Side-chain changes in a minibinder against an Fe-S oxidoreductase

The target is an Fe-S oxidoreductase from unclassified Spirochaetota, possibly just one domain of it.

Target sequence: MKNTHAPFYKKGLQFECLKCGKCCSGFPGYVYLSEKDIDALAHFLGLDRRSFLKKYTRLVHVFNEPRLSLVEKARHDCVFWDKLCTVYPARPVQCRTYPFWKRHLVSEREWNRLSGFCPGINRGRVYSIKEIQYLMEQKPDYNLSRFSRDLPMEFPG

Starting binder sequence: SKEEREKLIEELAEAIIKAKKEPTLEFLKELLKVLGYSIEELGIEEGEEEELAALALALAENIVTLEFTEEEIKEIIEKAKEAGVEFPLPKMPQ

The two are predicted to dock like this:
């Protein structure tokens, strides 16, 4: 390991979710779902898995590989955005680990780019390097062929 | 300026397409250069082209999401799609 290049976040980074909705509304995008995410959301909503998949997910292609994403409402809002995230306690790993993703943590410059978008960047409590690495190392499996349970033949939208 | 942004969009789209179709070290370096990075900044060892490709493309996604308008994002995505390359963006952040 090359110790002369300790990560810029060695002393931690500040973050606080202000629940402003900027990440959940107003632009097109995907919220990818692992099988664990699907099960957690279905449970939170009191739905069986198949009903959840039919109502709230869509098939999308990422680098020519199929994946599941949440559907969007009008104006590209996340389906669960309604003045707040109505599934906040059961957020998919993608949302739950934000902003501590590898691509945001490659450099201080990349991290600080987020402050122009998310008002919680560099605000709130300090996440230690151990906490940051734990969040960054969450590796959801989005590969549909490795899901342990059958998927519906058709998806909405 | 408007002309400078249009040129950047074209250059970035072309670099993304090349790196997606053939993730050679040369094309990945070209993409990183357009994004304003060197391989040294990323701390990736030589011989790790798959990891470099994944990171470089994820950085491209991040910068496209953060730096461009909705119309410009659609343009980059459509140019990639016309070339047979999907360039999906995660919903976070904008």
């Amino acid at each position: 390991m090359k110790n002369t290049h300790a990560p810029f976040y060695k002393k931690g980074l500040q973050f606080e979710c202000l629940k402003c909705g900027k990440c959940c509304s107003g632009f097109p995008g995907y919220v990818y779902l692992s099988e664990k995410d699907i099960d957690a959301l279905a449970h939170f909503l009191g739905l069986d898995r198949r009903s959840f998949l039919k109502k709230y997910t869509r098939l999308v292609h990422v680098f020519n590989e199929p994946r599941l994403s949440l559907v969007e409402k009008a104006r590209h809002d996340c389906v669960f955005w309604d003045k707040l995230c109505t599934v906040y306690p059961a957020r998919p790993v993608q949302c739950r680990t934000y902003p501590f993703w590898k691509r945001h943590l490659v450099s201080e410059r990349e991290w600080n780019r987020l402050s122009g978008f998310c008002p919680g960047i560099n605000r709130g409590r300090v996440y230690s390097i151990k906490e940051i690495q734990y969040l960054m190392e969450q590796k959801p499996d989005y590969n549909l062929s490795r899901f342990s349970r059958d998927l519906p033949m058709e998806f909405p939208g | 300026s408007k002309e400078e942004r249009e040129k950047l969009i074209e250059e970035l789209a072309e670099a993304i397409i090349k790196a997606k179709k053939e993730p050679t070290l040369e094309f990945l370096k070209e993409l990183l250069k357009v994004l304003g990075y060197s391989i040294e900044e990323l701390g990736i060892e030589e011989g790790e082209e798959e990891e470099l490709a994944a990171l470089a493309l994820a950085l491209a996604e991040n910068i496209v999401t953060l730096e461009f308008t909705e119309e410009e994002i659609k343009e980059i995505i459509e140019k990639a799609k016309e070339a047979g390359v999907e360039f999906p963006l995660p919903k976070m952040p904008q």

All structures here are computer models, and every outcome is predicted from them rather than measured.

1. Predicted affinity after Leu59Thr: greatly reduced. In the parent, the best design so far, Leu59 of helix 3 rests against the target's Arg103 and Glu110. The candidate cannot be placed reliably on the target. Threonine is shorter, more polar and less suited to a helix, so it probably covers those side chains' carbon stems poorly.

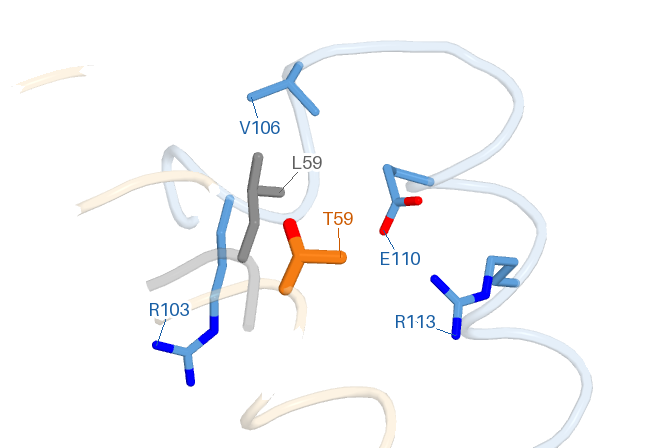
Leu59Thr with target Arg103, Val106, Glu110 and Arg113, showing the old side chain in gray, the new in orange and target residues in blue. In every panel, a dashed line is a polar contact in that particular model; the text follows the consensus of the predictions, so the two can differ.

2. Phe68Leu brings a large predicted loss of affinity. This binder loop residue has no consistent contact with the target, yet the candidate's binding position becomes uncertain. The contacts offer no explanation, though the ring may support the binder's own fold.

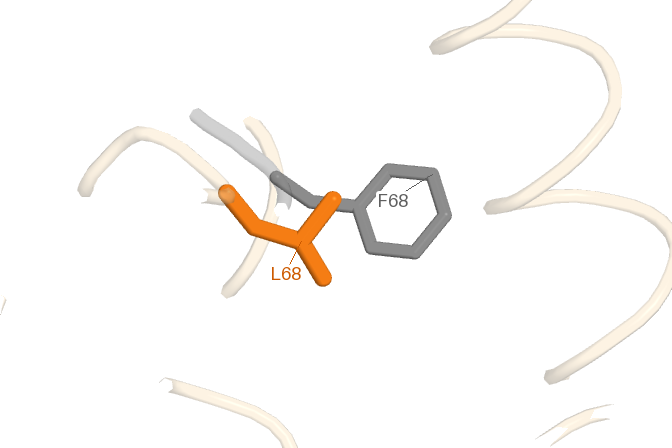
Phe68Leu, with no target residue near enough to draw.

3. With Glu70Thr, the modelled hold on the target is much looser. Glu70, in binder helix 4, only grazes the target's Gly26, Pro28 and His76, and the candidate has no dependable placement. Such light contacts hardly account for the drop; threonine's branching near the backbone may unsettle the helix.

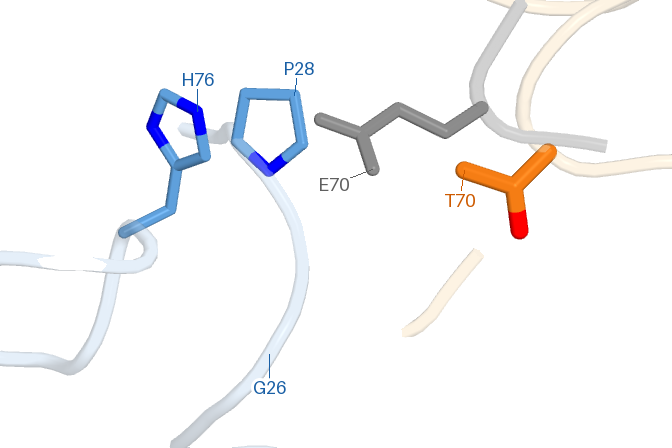
Glu70Thr, laid onto the parent's pose, with target Gly26, Pro28 and His76.

4. Grafting Leu57Met onto the parent loosens its predicted grip. Leu57, in helix 3, brushes the target's Phe63, while the methionine candidate settles into no clear binding position. Both side chains are hydrophobic, so leucine's branched, less flexible shape may be what matters.

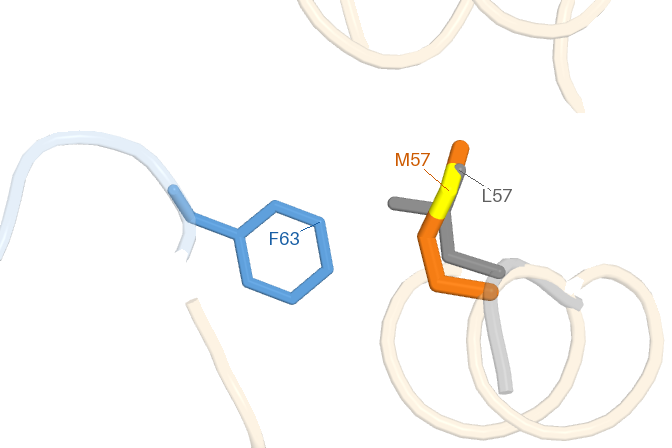
Leu57Met, laid onto the parent's pose, with target Phe63.

5. In silico, the Leu66Ile candidate's affinity improves over the parent's. Either side chain sits in helix 3 against the target's Arg113, Leu114 and Phe117. Elsewhere, binder Thr65 now meets Phe117, Pro90 meets Trp101 and the binder's Gln94 meets Cys118, while Pro88 leaves target Val62. Isoleucine may seat the helix better on this largely hydrophobic patch. This candidate becomes the parent.

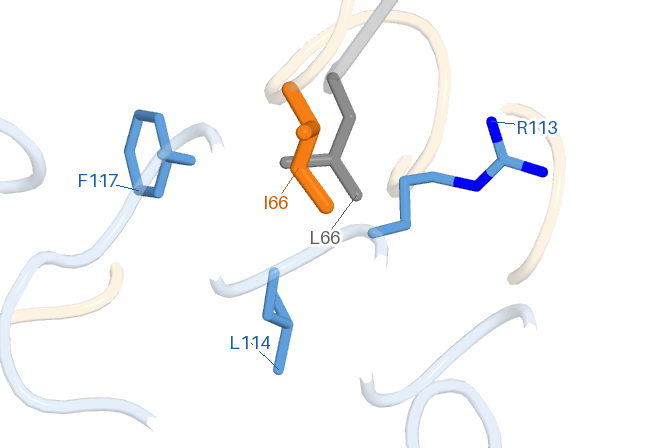
Leu66Ile with target Arg113, Leu114 and Phe117.

6. Gly36Arg with Glu45Arg is predicted to bind far more weakly than the parent. Both lie in a binder loop, where Gly36 hydrogen-bonds through its backbone to target Arg109 and Glu45 forms a salt bridge with target Lys2. The candidate has no trustworthy placement. Each change puts positive charge near positive charge, so repulsion is plausible, but their effects cannot be separated.

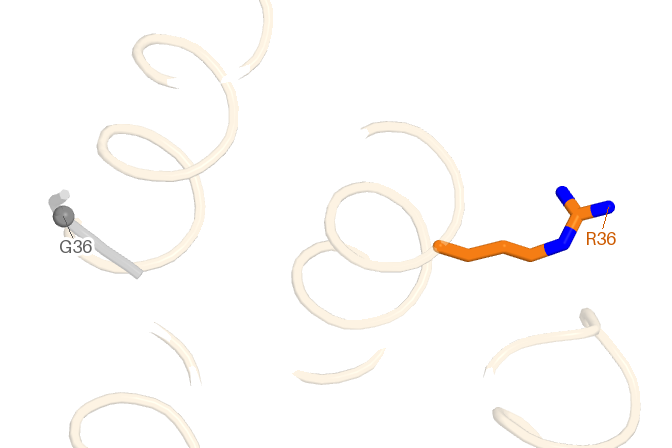
Gly36Arg, laid onto the parent's pose, with no target residue near enough to draw.

7. Computed affinity after Glu41Ala: sharply reduced. Glu41, in the same binder loop, makes only glancing contact with target Arg109, and with alanine the model cannot settle on a complex. Losing a negative charge near that arginine may contribute, although the contact alone seems too slight to explain it.

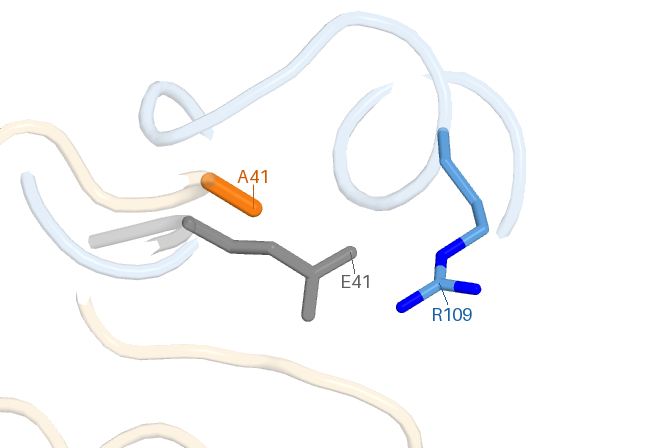
Glu41Ala with target Arg109.

8. Glu10Gln with Pro90Ile gives a large predicted gain in affinity. Position 10, in helix 1, has no lasting target contact before or after. In the binder's C-terminal tail, Pro90 touches target Trp101, whereas Ile90 also reaches Tyr32 and Arg103; binder Pro93 loses contact with Cys23. Fuller hydrophobic packing at 90 is a plausible cause, but neither change is tested alone. Both are carried forward into the new parent.

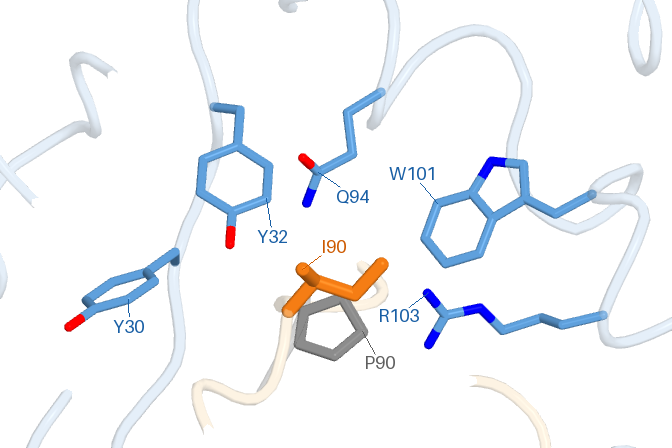
Pro90Ile with target Tyr30, Tyr32, Gln94, Trp101 and Arg103.

9. Thr65Ile tightens the modelled hold on the target. In helix 3, Thr65 touches the target's Phe27 and Phe117, while Ile65 keeps only Phe117. Binder Pro88 gains contact with Val60, and Lys91 loses its hydrogen bond to the Phe27 backbone. Replacing a hydroxyl with hydrocarbon probably suits these aromatic surroundings, even without a broader footprint. This candidate is the new parent.

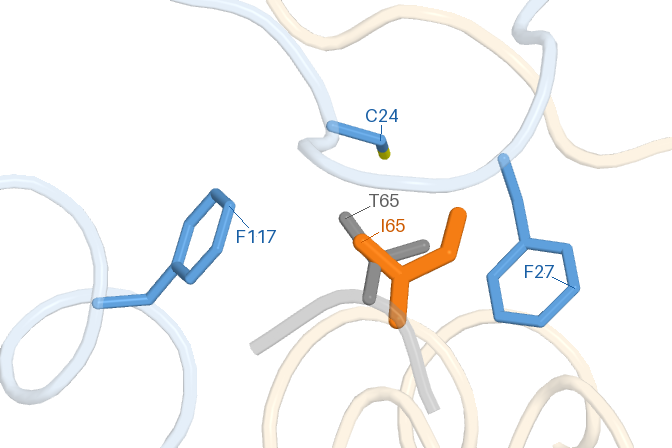
Thr65Ile with target Cys24, Phe27 and Phe117.

10. Introducing Leu35Glu greatly loosens the predicted grip. Either residue, in helix 2, merely skims target Arg109, and the glutamate forms no salt bridge. Binder Glu70 gains contact with Gly26, but Leu55 leaves Lys102, Pro88 leaves Val60, and Asn62 loses its hydrogen bond to the Arg103 backbone. These scattered losses suggest that leucine helps hold the binder in shape.

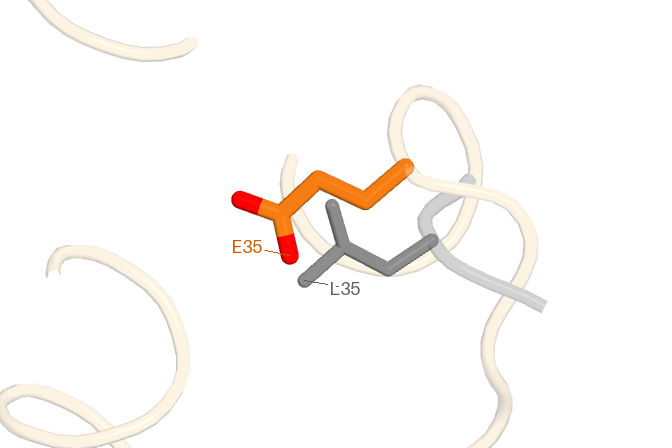
Leu35Glu, with no target residue near enough to draw.

11. In silico, Leu55Asp falls far below the parent in affinity. Leu55, in helix 3, lies against the target's Lys102 and Val106; aspartate forms a salt bridge with Lys102 but abandons Val106. Binder Tyr37 loses Val106 and its hydrogen bond to Ser107, and Asn62 loses its bond to the Arg103 backbone. In the tail, Lys91 regains its Phe27 backbone bond and Gln94 meets target Cys23. The charge pair apparently cannot replace hydrophobic cover over Val106.

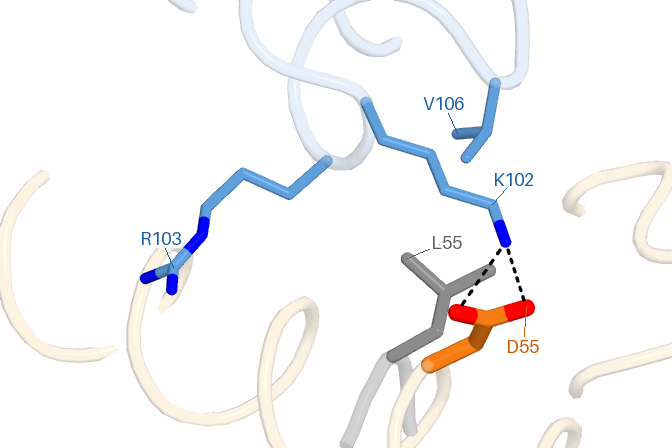
Leu55Asp with target Lys102, Arg103 and Val106.

12. Gly36Asp with Gln94Ile is predicted to be roughly equivalent to the parent. Binder Asp36 keeps the backbone bond to target Arg109 and adds a salt bridge. At the binder's tip, Ile94 still touches target Cys20, Phe117 and Cys118 and adds Lys22, Cys23 and Pro119, but the backbone bonds to Lys19 and Cys20 disappear. Binder Tyr37 also leaves Val106, and Asn62 loses its Arg103 backbone bond. Gains and losses may cancel, and neither change is kept.

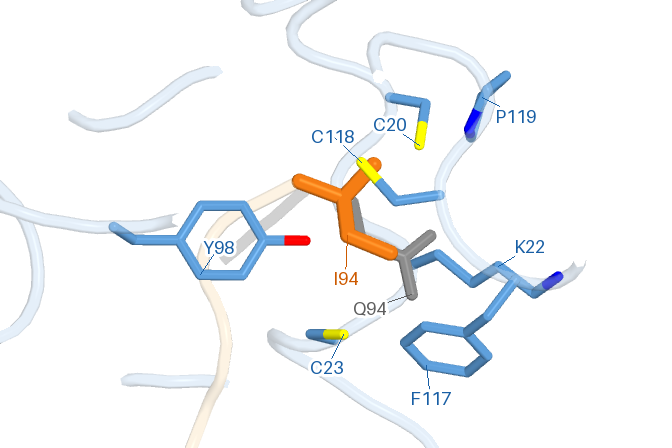
Gln94Ile with target Cys20, Lys22, Cys23, Tyr98, Phe117, Cys118 and Pro119.

13. Predicted affinity after Glu86Asp: essentially unchanged. Both acids, in the loop leading into the binder's tail, only graze target His61, although binder Pro88 slips off Val60. Side-chain length seems to matter little at this peripheral spot. The parent keeps Glu86.

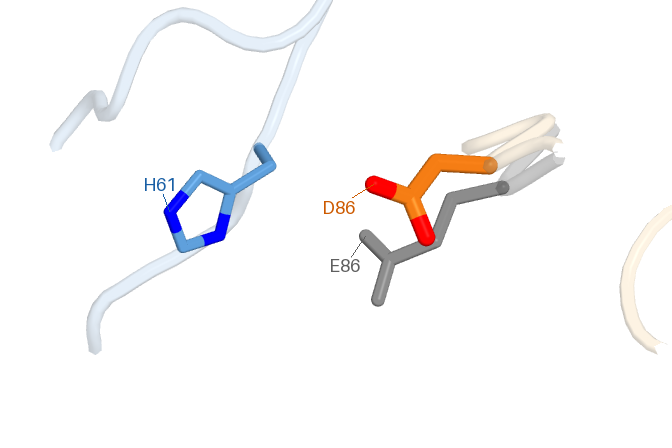
Glu86Asp with target His61.

14. Glu70Gln yields about the same computed affinity. In the current parent, Glu70 brushes the target's Ser25, Gly26 and Phe27; glutamine hydrogen-bonds to the Ser25 backbone, to no clear benefit. Compared with the earlier threonine, this suggests that a long side chain suited to a helix matters more here than charge. The parent stays.

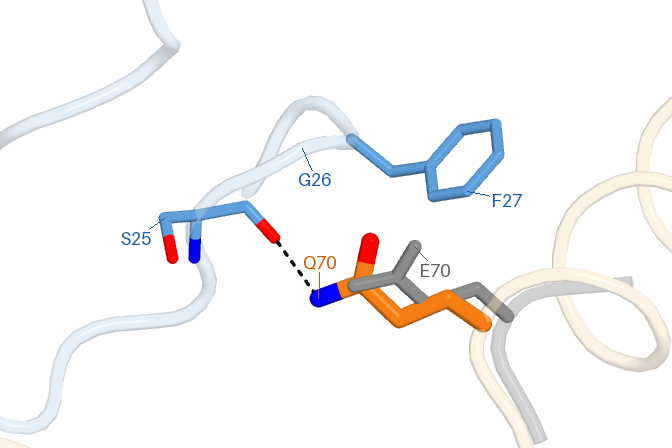
Glu70Gln with target Ser25, Gly26 and Phe27.

15. With Lys20Asn and Pro88Phe, the modelled hold is far looser. Lys20, in binder helix 1, lightly touches target Phe63, and Pro88, in the tail, nestles against target Tyr30 and Val60. The candidate's placement is unreliable. Phenylalanine might crowd that site or asparagine might weaken the helix, but neither can be singled out.

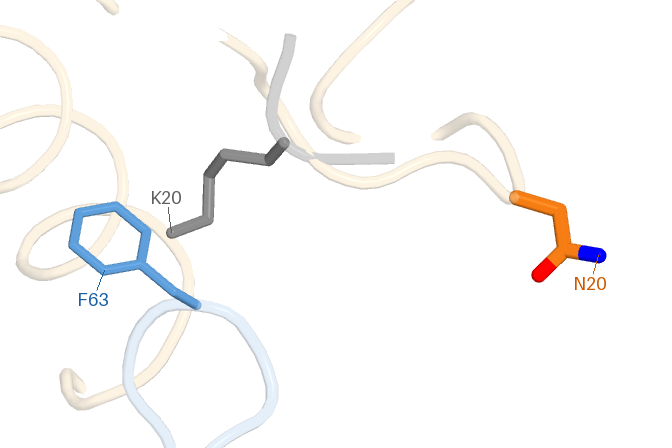
Lys20Asn, laid onto the parent's pose, with target Phe63.

16. Grafting Ile66Val onto the parent leaves its predicted grip about the same. Valine retains the target's Arg113 and Phe117 but no longer reaches Leu114; binder Leu59 leaves Arg103, and Glu70 meets Gly26. Unlike the original leucine, valine and isoleucine both branch next to the backbone, which may count for more than reach. Ile66 is retained.

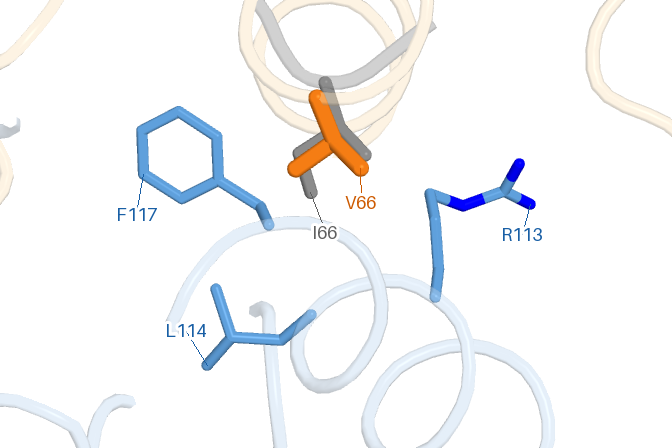
Ile66Val with target Arg113, Leu114 and Phe117.

17. In silico, Ile90Phe declines in affinity relative to the parent. Here Ile90 touches the target's Tyr32, Gln94 and Trp101, and phenylalanine adds Arg103. Binder Ile65 and Ile77 gain contact with Phe27 and Pro28 respectively, and Glu86 hydrogen-bonds to Tyr30, but Tyr37 leaves Val106 and Pro88 leaves Val60. The bulkier ring may shift the binder into a poorer overall fit.

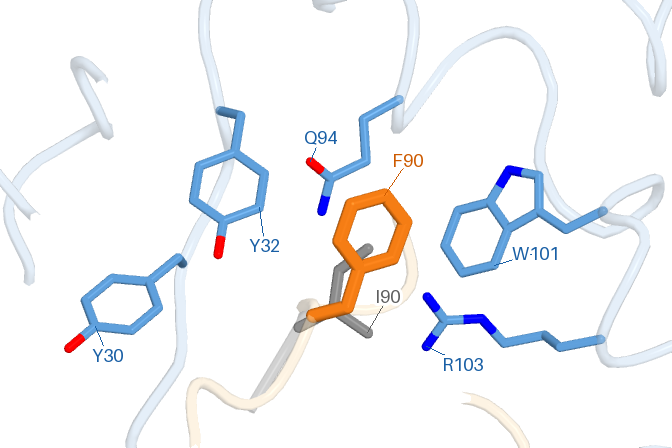
Ile90Phe with target Tyr30, Tyr32, Gln94, Trp101 and Arg103.

18. Glu67Trp is predicted to bind much more weakly than the parent. Glu67, in helix 3, lies along target Arg113 and forms a salt bridge with it; tryptophan keeps the contact without the charge pairing. Binder Tyr37 also loses Val106 and Ser107, and Leu55 loses Lys102. The salt bridge probably helps anchor the helix, and the added bulk may disturb it further.

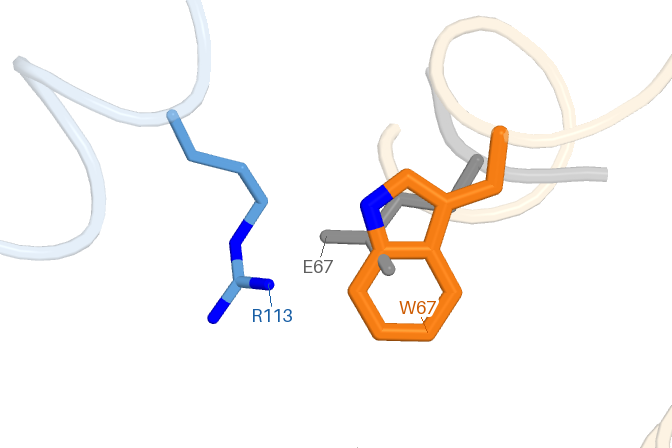
Glu67Trp with target Arg113.

The best design overall is candidate 9, carrying Glu10Gln, Thr65Ile, Leu66Ile and Pro90Ile. Its predicted binding is far stronger than the starting binder's, and its interface is modelled with confidence.

Final binder sequence: SKEEREKLIQELAEAIIKAKKEPTLEFLKELLKVLGYSIEELGIEEGEEEELAALALALAENIVIIEFTEEEIKEIIEKAKEAGVEFPLIKMPQ

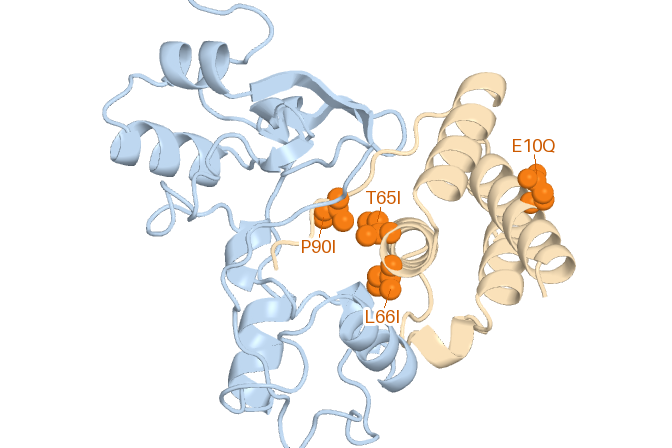
The final complex, with the target in pale blue, the binder in pale orange and side chains that differ from the start as orange spheres.

The predictions favor a binder that grips this target with both helix 3 and the tail. On the helix, they favor leucine at 55 and 59 over the target surface spanning Lys102 to Glu110, leucine at 57 beside Phe63, isoleucine at 65, and isoleucine or valine at 66 against Phe117. Acids complement the target's positive charges: Glu67 pairs with Arg113, while Glu51 and Glu61, never varied, pair with Lys102 and Arg103. Binder Tyr37 and Asn62 supply hydrogen bonds.

In the tail, the favored design has a medium-sized hydrophobic residue, isoleucine, at 90 against target Tyr32 and Trp101. Binder Leu89 and Lys91 bond backbone to backbone with target Tyr30, Lys91 pairs with Glu72, and Met92 lies among the target's aromatic rings.

The predictions argue against polar replacements for the interface leucines, large rings at 67 or 90 and, less certainly, added positive charge in the loop facing target Arg109. They also favor keeping binder Leu35, Glu41, Phe68 and a long polar residue at 70, despite little or no target contact. An extra salt bridge or contact does not by itself bring better predicted binding.